# Substitutions in an antibody Fv against Arabidopsis cryptochrome DASH

An arginine on a helix, with hydrophobic side chains close by, is the most distinctive residue of this site. The target is the photolyase/cryptochrome alpha/beta domain of chloroplastic/mitochondrial cryptochrome DASH from Arabidopsis thaliana.

Target sequence: GVTILWFRNDLRVLDNDALYKAWSSSDTILPVYCLDPRLFHTTHFFNFPKTGALRGGFLMECLVDLRKNLMKRGLNLLIRSGKPEEILPSLAKDFGARTVFAHKETCSEEVDVERLVNQGLKRVGNSTKLELIWGSTM

Starting Fv: VH: QVELVQSGAEVKKPGESLKISCKGSGYSFSNYFVGWVRQAPGKGLEWMGEILALFSRIEYSPSFQGQVTISADKSISTAYLQWSSLKASDTAMYYCARIDFFFQVLDYWGQGTLVTVSS VL: DIALTQPASVSGSPGQSITISCTGTSSNPGLVIFFSWYQQHPGKAPKLMIYEDNKRASGVSNRFSGSKSGNTASLTISGLQAEDEADYYCSSGGFSSGSGVFGGGTKLTVL

Backbone model:
């Protein structure tokens, strides 16, 4: 079946426990990163205010690197602009995903997003489960 | 209005150098990859490589690595494709195209530059 | 690495629906392949028609639709018109990641 691997703040491949678990549990992996507009003042990632533009440029370089590293391992990286709680349920429905894997976050805003994602997954009625994994960066 | 305008057709001899250009307008040029695509006469499309001018990040197709040089000048919103020594087999139409980073597709294309290399 | 295979040609009559196939093969069976389609009229630059398997690019007629089953993508043109006569290329993306690839192209003839 299809497993979604939701990249959040850990934009690396080496020693990634969520990637390892997703790889070992499924024949098909869909890596996804969500560019959440709530973290930026504009609807365009590359048109941030001056300070945001420097931060956005670094994030873009990290995403370019992440995608390239995943491609080296025979995977891809789907990058979507939008809220994770809207994007991930939609993808889970479209691909018939069984599981969404992600690293557990500890910041209250990120924990709230996890709850909203789980609610969205239940709403689409696809039986997709959100599995949060403690990473080595705990 | 997003637009990519390429330099004019070129007629060259083997061994000559050539640099063709692709100027982008109507968008934030340096924040998008620009790709180069070759189409030999009567043949299909071949991806050659791409550049993200913001970081001067360049990727080449293995088939074209070492065969061409891709570069950009973000101050004038222009990408370049360059040969140090042309071969007759370089005769082709060359397109530039803007790459949508999110969907990894070529969403806007230049009009093409025909390069003819013959003795 | 992804390889894309298309038929060399297809034909249809005005008003018919036709389908062009594109089969992707990859050294990694766990890779999800997203397909896009480009139309090229003679002497003109290609134009993006479909992206992410089934999404139409801006300004593209709803007569064009895309679908995917397994690793085989299909471009369907309904209500075939003379101006649809063109070359059609599938692609698996990979642009901006150093892995861009096109299929060999399919010539559509409208009889």
């Amino acid at each position: 079946g299809v497993t979604i691997l939701w990249f959040r703040n850990d934009l690396r491949v080496l020693d990634n426990d969520a990637l390892y678990k997703a790889w070992s549990s499924s024949d098909t992996i869909l890596p996804v990163y969500c560019l959440d507009p709530r973290l930026f003042h504009t609807t365009h990632f590359f048109n941030f205010p001056k300070t945001g533009a420097l931060r956005g440029g670094f994030l873009m370089e990290c995403l370019v690197d992440l995608r390239k590293n995943l491609m080296k391992r025979g995977l891809n990286l789907l990058i979507r602009s939008g809220k994770p709680e809207e994007i991930l349920p939609s993808l889970a429905k479209d691909f018939g995903a069984r599981t969404v894997f992600a690293h557990k976050e500890t910041c209250s805003e990120e924990v709230d997003v996890e709850r909203l994602v789980n609610q969205g997954l239940k709403r689409v009625g696809n039986s997709t489960k959100l599995e949060l994994i403690w990473g080595s960066t705990m | 209005q997003v637009e990519l305008v390429q330099s004019g057709a070129e007629v060259k001899k083997p061994g000559e150098s050539l640099k063709i250009s692709c100027k982008g307008s109507g968008y934030s040029f340096s924040n998008y990859f620009v790709g180069w695509v070759r189409q030999a006469p009567g043949k299909g499309l071949e991806w050659m490589g791409e550049i993200l001018a913001l970081f001067s990040r360049i990727e080449y197709s293995p088939s074209f690595q070492g065969q061409v040089t891709i570069s950009a000048d973000k101050s004038i919103s222009t990408a370049y494709l360059q040969w140090s020594s042309l071969k007759a087999s370089d005769t082709a139409m060359y397109y530039c195209a803007r790459i949508d980073f999110f969907f990894q597709v070529l969403d806007y294309w230049g009009q093409g530059t025909l390069v003819t290399v013959s003795s | 690495d992804i390889a894309l295979t298309q038929p060399a040609s297809v034909s249809g009559s005005p008003g018919q629906s036709i389908t062009i196939s594109c089969t992707g093969t990859s050294s990694n069976p766990g890779l999800v392949i997203f397909f896009s389609w480009y139309q090229q009229h003679p002497g003109k630059a290609p134009k993006l028609m479909i992206y992410e398997d089934n999404k139409r690019a801006s300004g593209v007629s709803n007569r064009f639709s895309g679908s995917k089953s397994g690793n085989t993508a299909s471009l369907t043109i309904s209500g075939l018109q003379a101006e649809d006569e063109a070359d059609y290329y599938c692609s698996s993306g990979g642009f901006s990641s150093g892995s861009g690839v096109f299929g060999g192209g399919t010539k559509l003839t409208v009889l």

Every structure and outcome here is computed, with nothing measured in the lab. Numbering is sequential along each chain; binder residues carry VH or VL, and unprefixed residues are the target's.

That arginine is R67, initially surrounded by VH F101, VH Q104, VL S96 and VL S97. CDR-H2 lies along the same helix, while CDR-L1 reaches the strand bearing I29 and L30. Each step modifies the current lead, at first the starting Fv.

1. For F to M at position 34 of VL, predicted binding is steady. The CDR-L1 phenylalanine rests against L30, L78 and F95, whereas methionine keeps only F95. The ring's wider coverage appears dispensable.

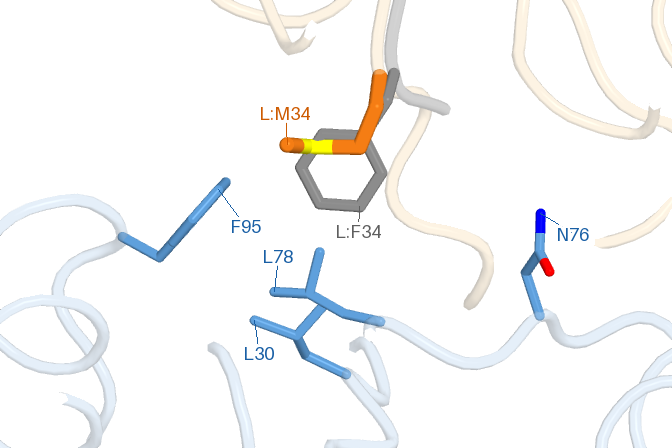
VL F to M at position 34 near L30, L78 and F95, with the old side chain gray, the new orange and target residues blue. Each close-up shows one of several predicted models, with close polar atoms joined by dashes; the description keeps to bonds found in a majority of the models.

2. The way I see it, L to N at position 54 of VH is a non-event for predicted binding. Neither side chain makes lasting contact from this CDR-H2 position, which probably explains why a polar replacement is tolerated.

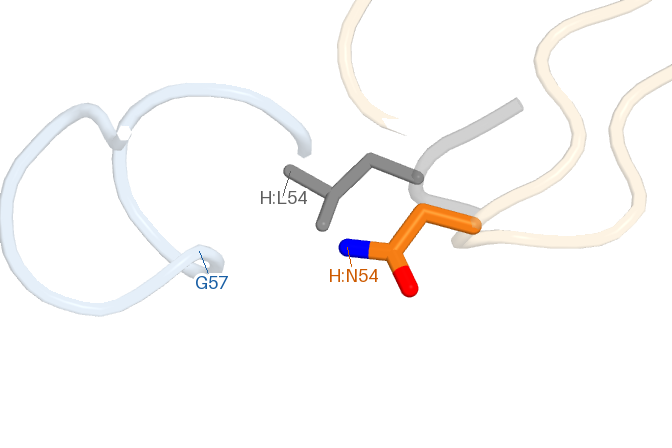
VH L to N at position 54, with G57.

3. The modelled outcome of Q to E at position 104 of VH is no change in engagement. This CDR-H3 residue still lies against R67, trading a hydrogen bond to N76 for a salt bridge with the arginine. VL S96 and VL S97 lose their R67 contacts, perhaps offsetting the new charge pair.

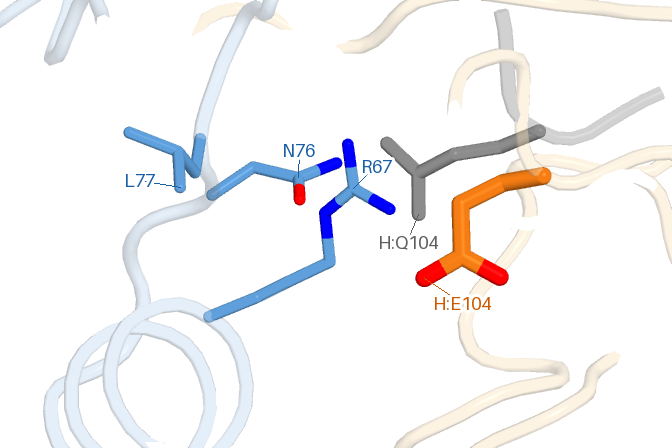
VH Q to E at position 104, with R67 and N76.

4. After N to Y at position 31 and Q to E at position 104 of VH, plus V to I at position 32 of VL, expected affinity stands level with the current lead's. VH Y31 hydrogen-bonds to the G52 and A53 backbone, and VH E104 pairs with R67. VL I32, however, leaves L30 and F95, so gains and losses may cancel.

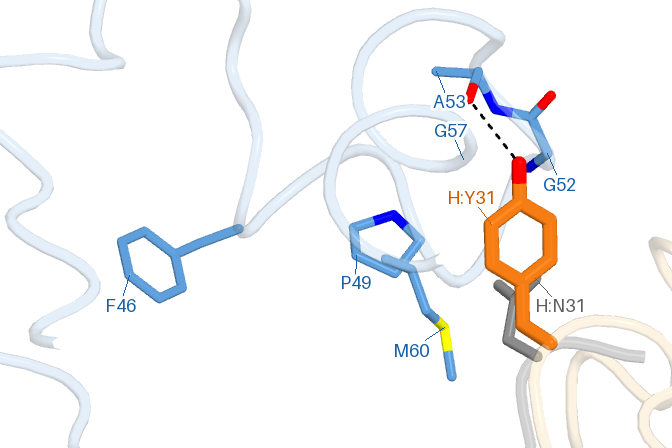
VH N to Y at position 31, with P49, G52 and A53.

5. For R to V at position 57 of VH, with N to Y at position 28 and F to W at position 34 of VL, predicted binding is lower. VH V57 gives up V64 and the D65 salt bridge, VL Y28 lacks the hydrogen bond to G74, and VL W34 misses L78. The backbone bond between VL G30 and I29 also goes. No single substitution can be blamed.

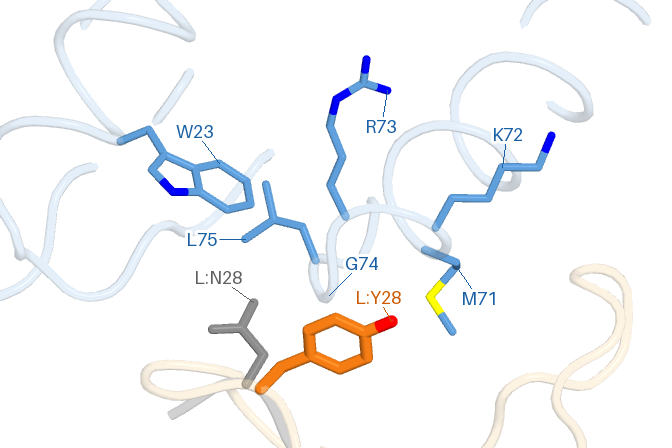
VL N to Y at position 28, with R73 and G74.

6. I read R to Y at position 57 of VH as neutral for computed binding. Tyrosine retains the packing on V64, losing both the attraction to D65 and the like-charge approach to K68. Those electrostatic changes plausibly balance.

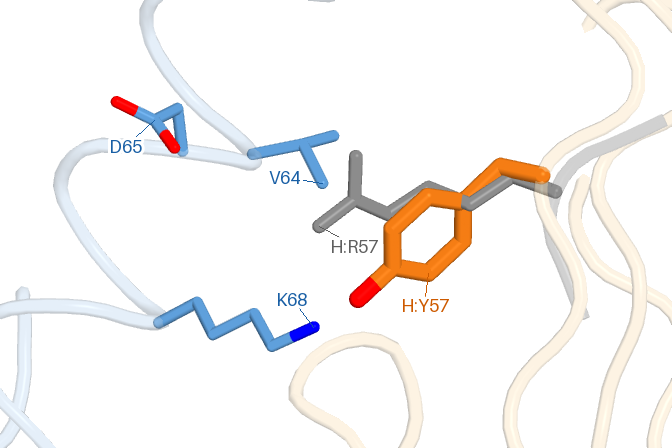
VH R to Y at position 57, with V64, D65 and K68.

7. The outcome of A to P at position 53 and R to K at position 57 of VH, with L to N at position 31 of VL, is a large predicted loss. Previously VH R57 met V64 and D65, VL L31 met L75, and VH A53 had no stable partner. The variant cannot be placed reliably, so contacts offer no explanation.

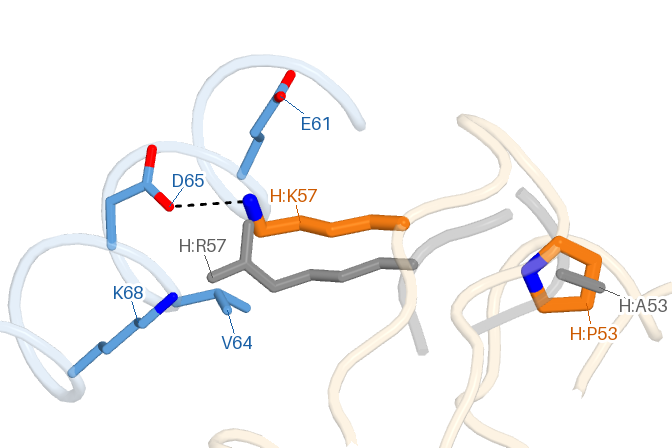
VH R to K at position 57 and A to P at position 53, with V64, D65 and K68.

8. Computed affinity after L to Q at position 31 of VL matches the current lead's. Packing shifts from L75 to neighboring G74, suggesting that this target loop accepts a flexible polar side chain as readily as leucine.

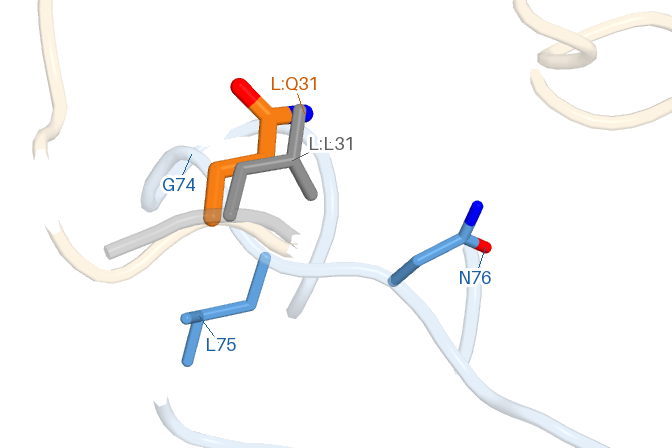
VL L to Q at position 31, with G74 and L75.

9. For N to R at position 31 and A to P at position 53 of VH, plus S to A at position 97 of VL, modelled binding is lower. VH R31 reaches F46 and F48 where asparagine only grazed M60, and VL A97 keeps R67 and M71. VH P53 has no lasting contact. It appears in step 7 too and might strain CDR-H2, but it is never tested alone.

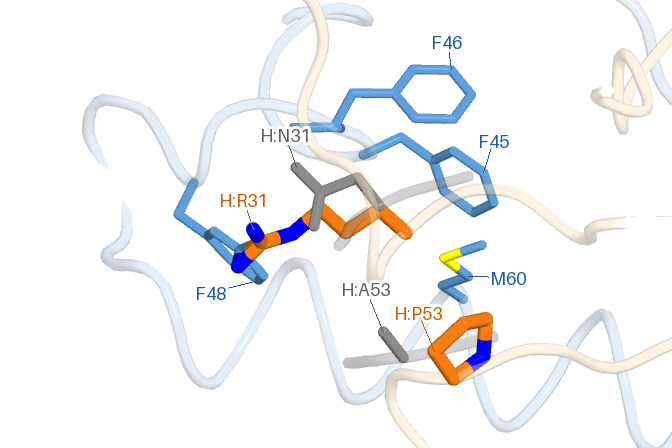
VH N to R at position 31 and A to P at position 53, with F45, F46 and F48.

10. As I see it, G to K at position 30 of VL is a large gain for predicted binding. The main-chain bond to I29 survives, while the added side chain packs against W23 and I29 and hydrogen-bonds to the backbone of W23 and S25. Lysine probably suits this helix end because its aliphatic stem covers hydrophobic surface and its amine reaches exposed carbonyls. This becomes the current lead.

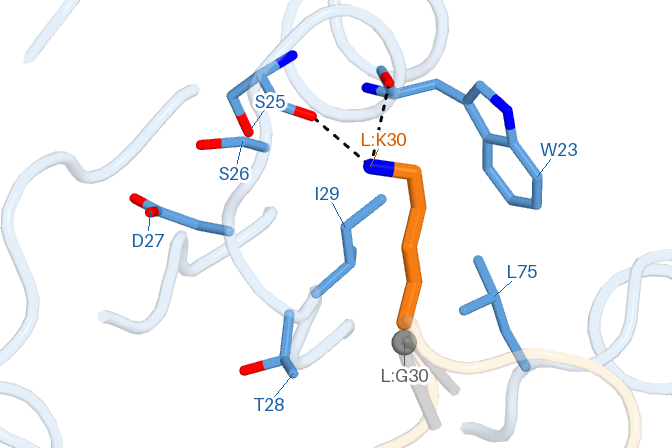
VL G to K at position 30, with W23, S25 and I29.

11. The computed outcome of N to Q at position 31 and R to H at position 57 of VH, with L to N at position 31 of VL, is unchanged engagement. VH Q31 exchanges contact with R55 for bonds to the F46 and N47 backbone. VH H57 keeps V64 but loses the D65 salt bridge, and VL N31 touches G74 as well as L75. These exchanges seem to even out.

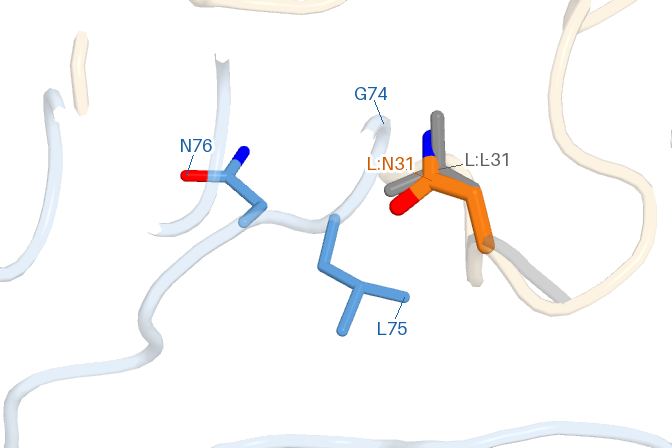
VL L to N at position 31, with G74 and L75.

12. Predicted affinity after L to Y at position 31 of VL stands below the current lead's. Tyrosine keeps L75, adds M71 and G74, and hydrogen-bonds to N76, while VH R57 slips off V64. The richer local contacts do not explain the loss; possibly the ring is too bulky for the loop to seat well.

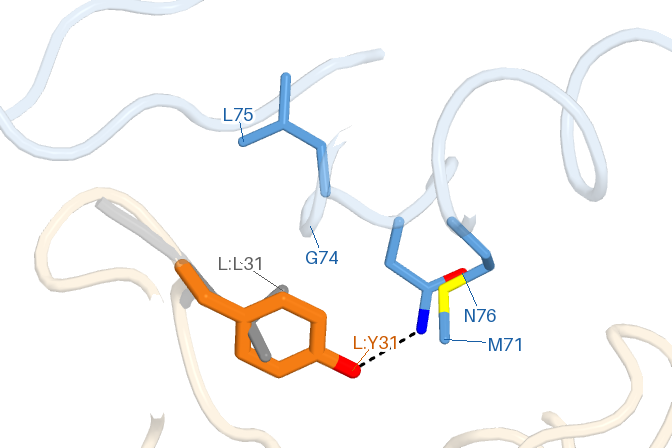
VL L to Y at position 31, with M71, G74, L75 and N76.

13. For S to V at position 96 of VL, expected binding holds steady. The CDR-L3 serine hydrogen-bonds to R67, whereas valine, lacking a hydroxyl, only brushes it. That bond apparently contributes little by itself.

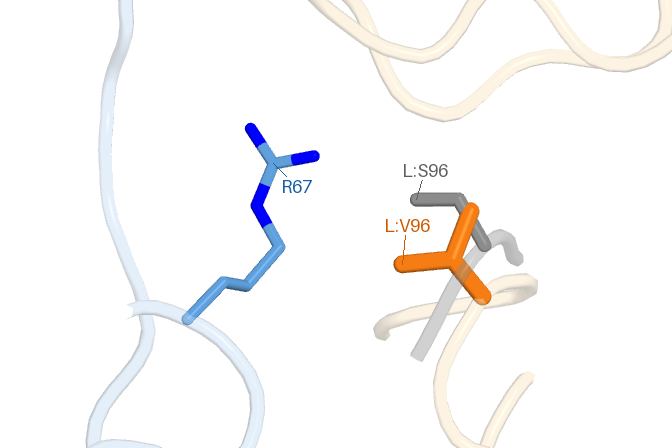
VL S to V at position 96, with R67.

14. To my eye, Y to H at position 32 and F to Y at position 102 of VH, with G to N at position 94 of VL, give a slight gain in predicted binding. VH Y102 keeps L35 and I79, while its backbone hydrogen bond moves from R67 to R80. VL N94 rests on R67, where glycine only skimmed M71 and N76. VH position 32 has no lasting contact either way. The credit cannot be divided, and all three enter the current lead.

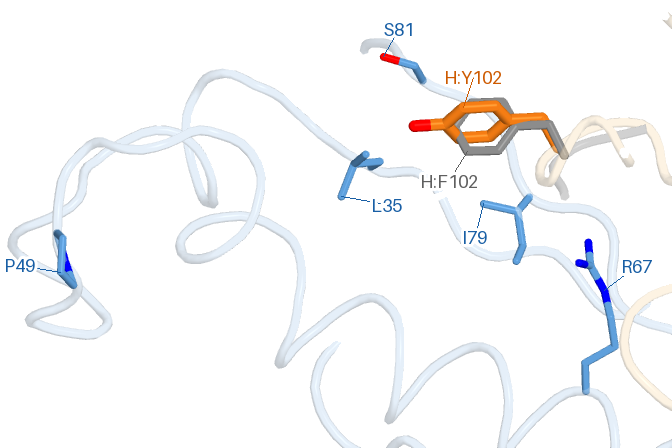
VH F to Y at position 102, with L35, R67 and I79.

15. The modelled outcome of S to N at position 99 of VL is no change in engagement. Both small polar residues lie against M71, whose hydrophobic side chain presumably offers the amide nothing extra.

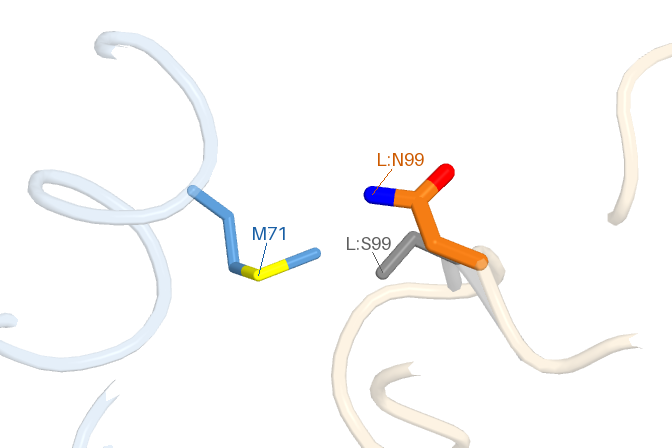
VL S to N at position 99, with M71.

16. Expected affinity after E to Y at position 52 of VL falls below the current lead's. The CDR-L2 glutamate forms a salt bridge with R80; tyrosine instead lies against L78, R80 and F95. I infer that the charge pair is worth more than the added packing, though contacts elsewhere also shift.

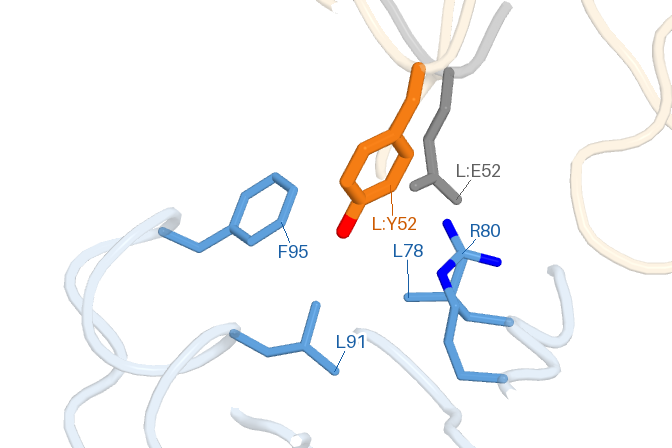
VL E to Y at position 52, with L78, R80 and F95.

17. For K to L at position 30 of VL, predicted binding is far lower. Lysine bonds to the W23 and S25 backbone, which a leucine side chain cannot do. With no trustworthy pose there are no new contacts to inspect, but hydrophobic bulk alone seems insufficient here.

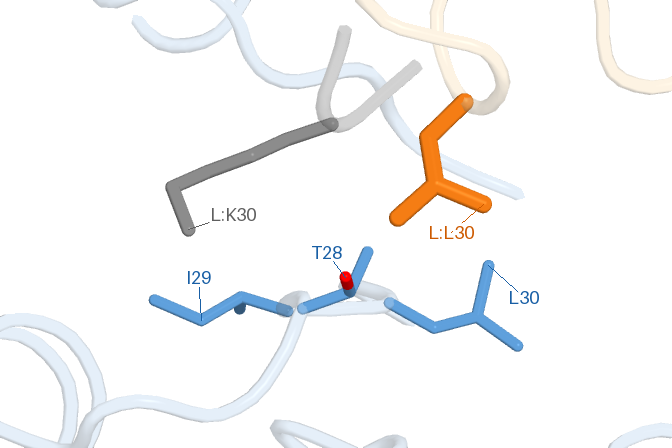
VL K to L at position 30, with T28, I29 and L30, the old binder overlaid on the new pose.

18. I read F to V at position 34 of VL as a gain for computed binding. Valine keeps F95 and releases L30 and L78. Nearby, VL V32 gains T28, and VL K30 shifts a hydrogen bond from S25 to S26 while losing its packing on I29. Methionine kept the same F95 contact without benefit on an earlier lead, so perhaps valine's compact shape lets CDR-L1 settle. The substitution is carried forward.

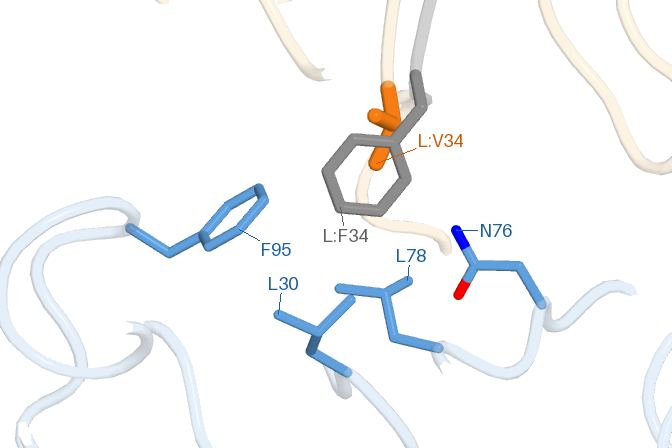
VL F to V at position 34, with L30, L78 and F95.

19. The predicted outcome of N to Y at position 31 of VH is unchanged engagement. Asparagine only grazes L54 and M60, while tyrosine reaches the A53 backbone with a hydrogen bond. As in step 4, extra contact from CDR-H1 brings no evident benefit.

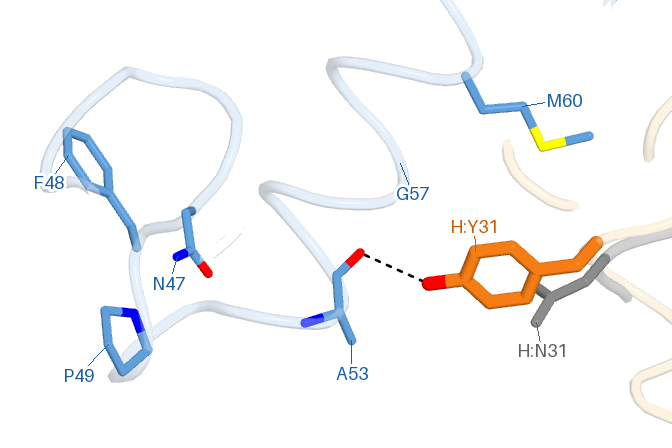
VH N to Y at position 31, with A53 and M60.

The best design is that of step 18, with a confidently modelled interface and predicted binding far above the start. It carries VH H32, VH Y102, VL K30, VL V34 and VL N94.

Final Fv: VH: QVELVQSGAEVKKPGESLKISCKGSGYSFSNHFVGWVRQAPGKGLEWMGEILALFSRIEYSPSFQGQVTISADKSISTAYLQWSSLKASDTAMYYCARIDFYFQVLDYWGQGTLVTVSS VL: DIALTQPASVSGSPGQSITISCTGTSSNPKLVIVFSWYQQHPGKAPKLMIYEDNKRASGVSNRFSGSKSGNTASLTISGLQAEDEADYYCSSGNFSSGSGVFGGGTKLTVL

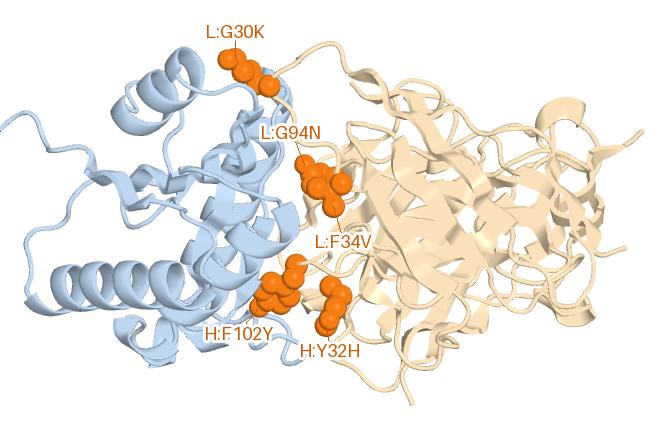
The final complex, with the target pale blue, the binder pale orange and side chains differing from the start as orange spheres.

Above all, the predictions favor lysine at VL position 30, lying against W23 and bonding to nearby backbone while its own main chain pairs with I29. They also favor a compact hydrophobic residue at VL position 34 against F95, and an acid at VL position 52 facing R80.

Aromatics cover the hydrophobic center, with VH F33, VH F55, VH F101 and VH Y102 spread over M60, V64, I79 and L35. Of these, only the last was varied, and only alongside other substitutions. Around R67 the models accept either glutamine or glutamate at VH position 104, and VH position 57 tolerates tyrosine against V64.

The predictions argue against leucine or glycine at VL position 30, tyrosine at VL positions 31 and 52 and, less certainly, proline at VH position 53. On this surface, a larger side chain that touches more of the target is often no better for predicted binding.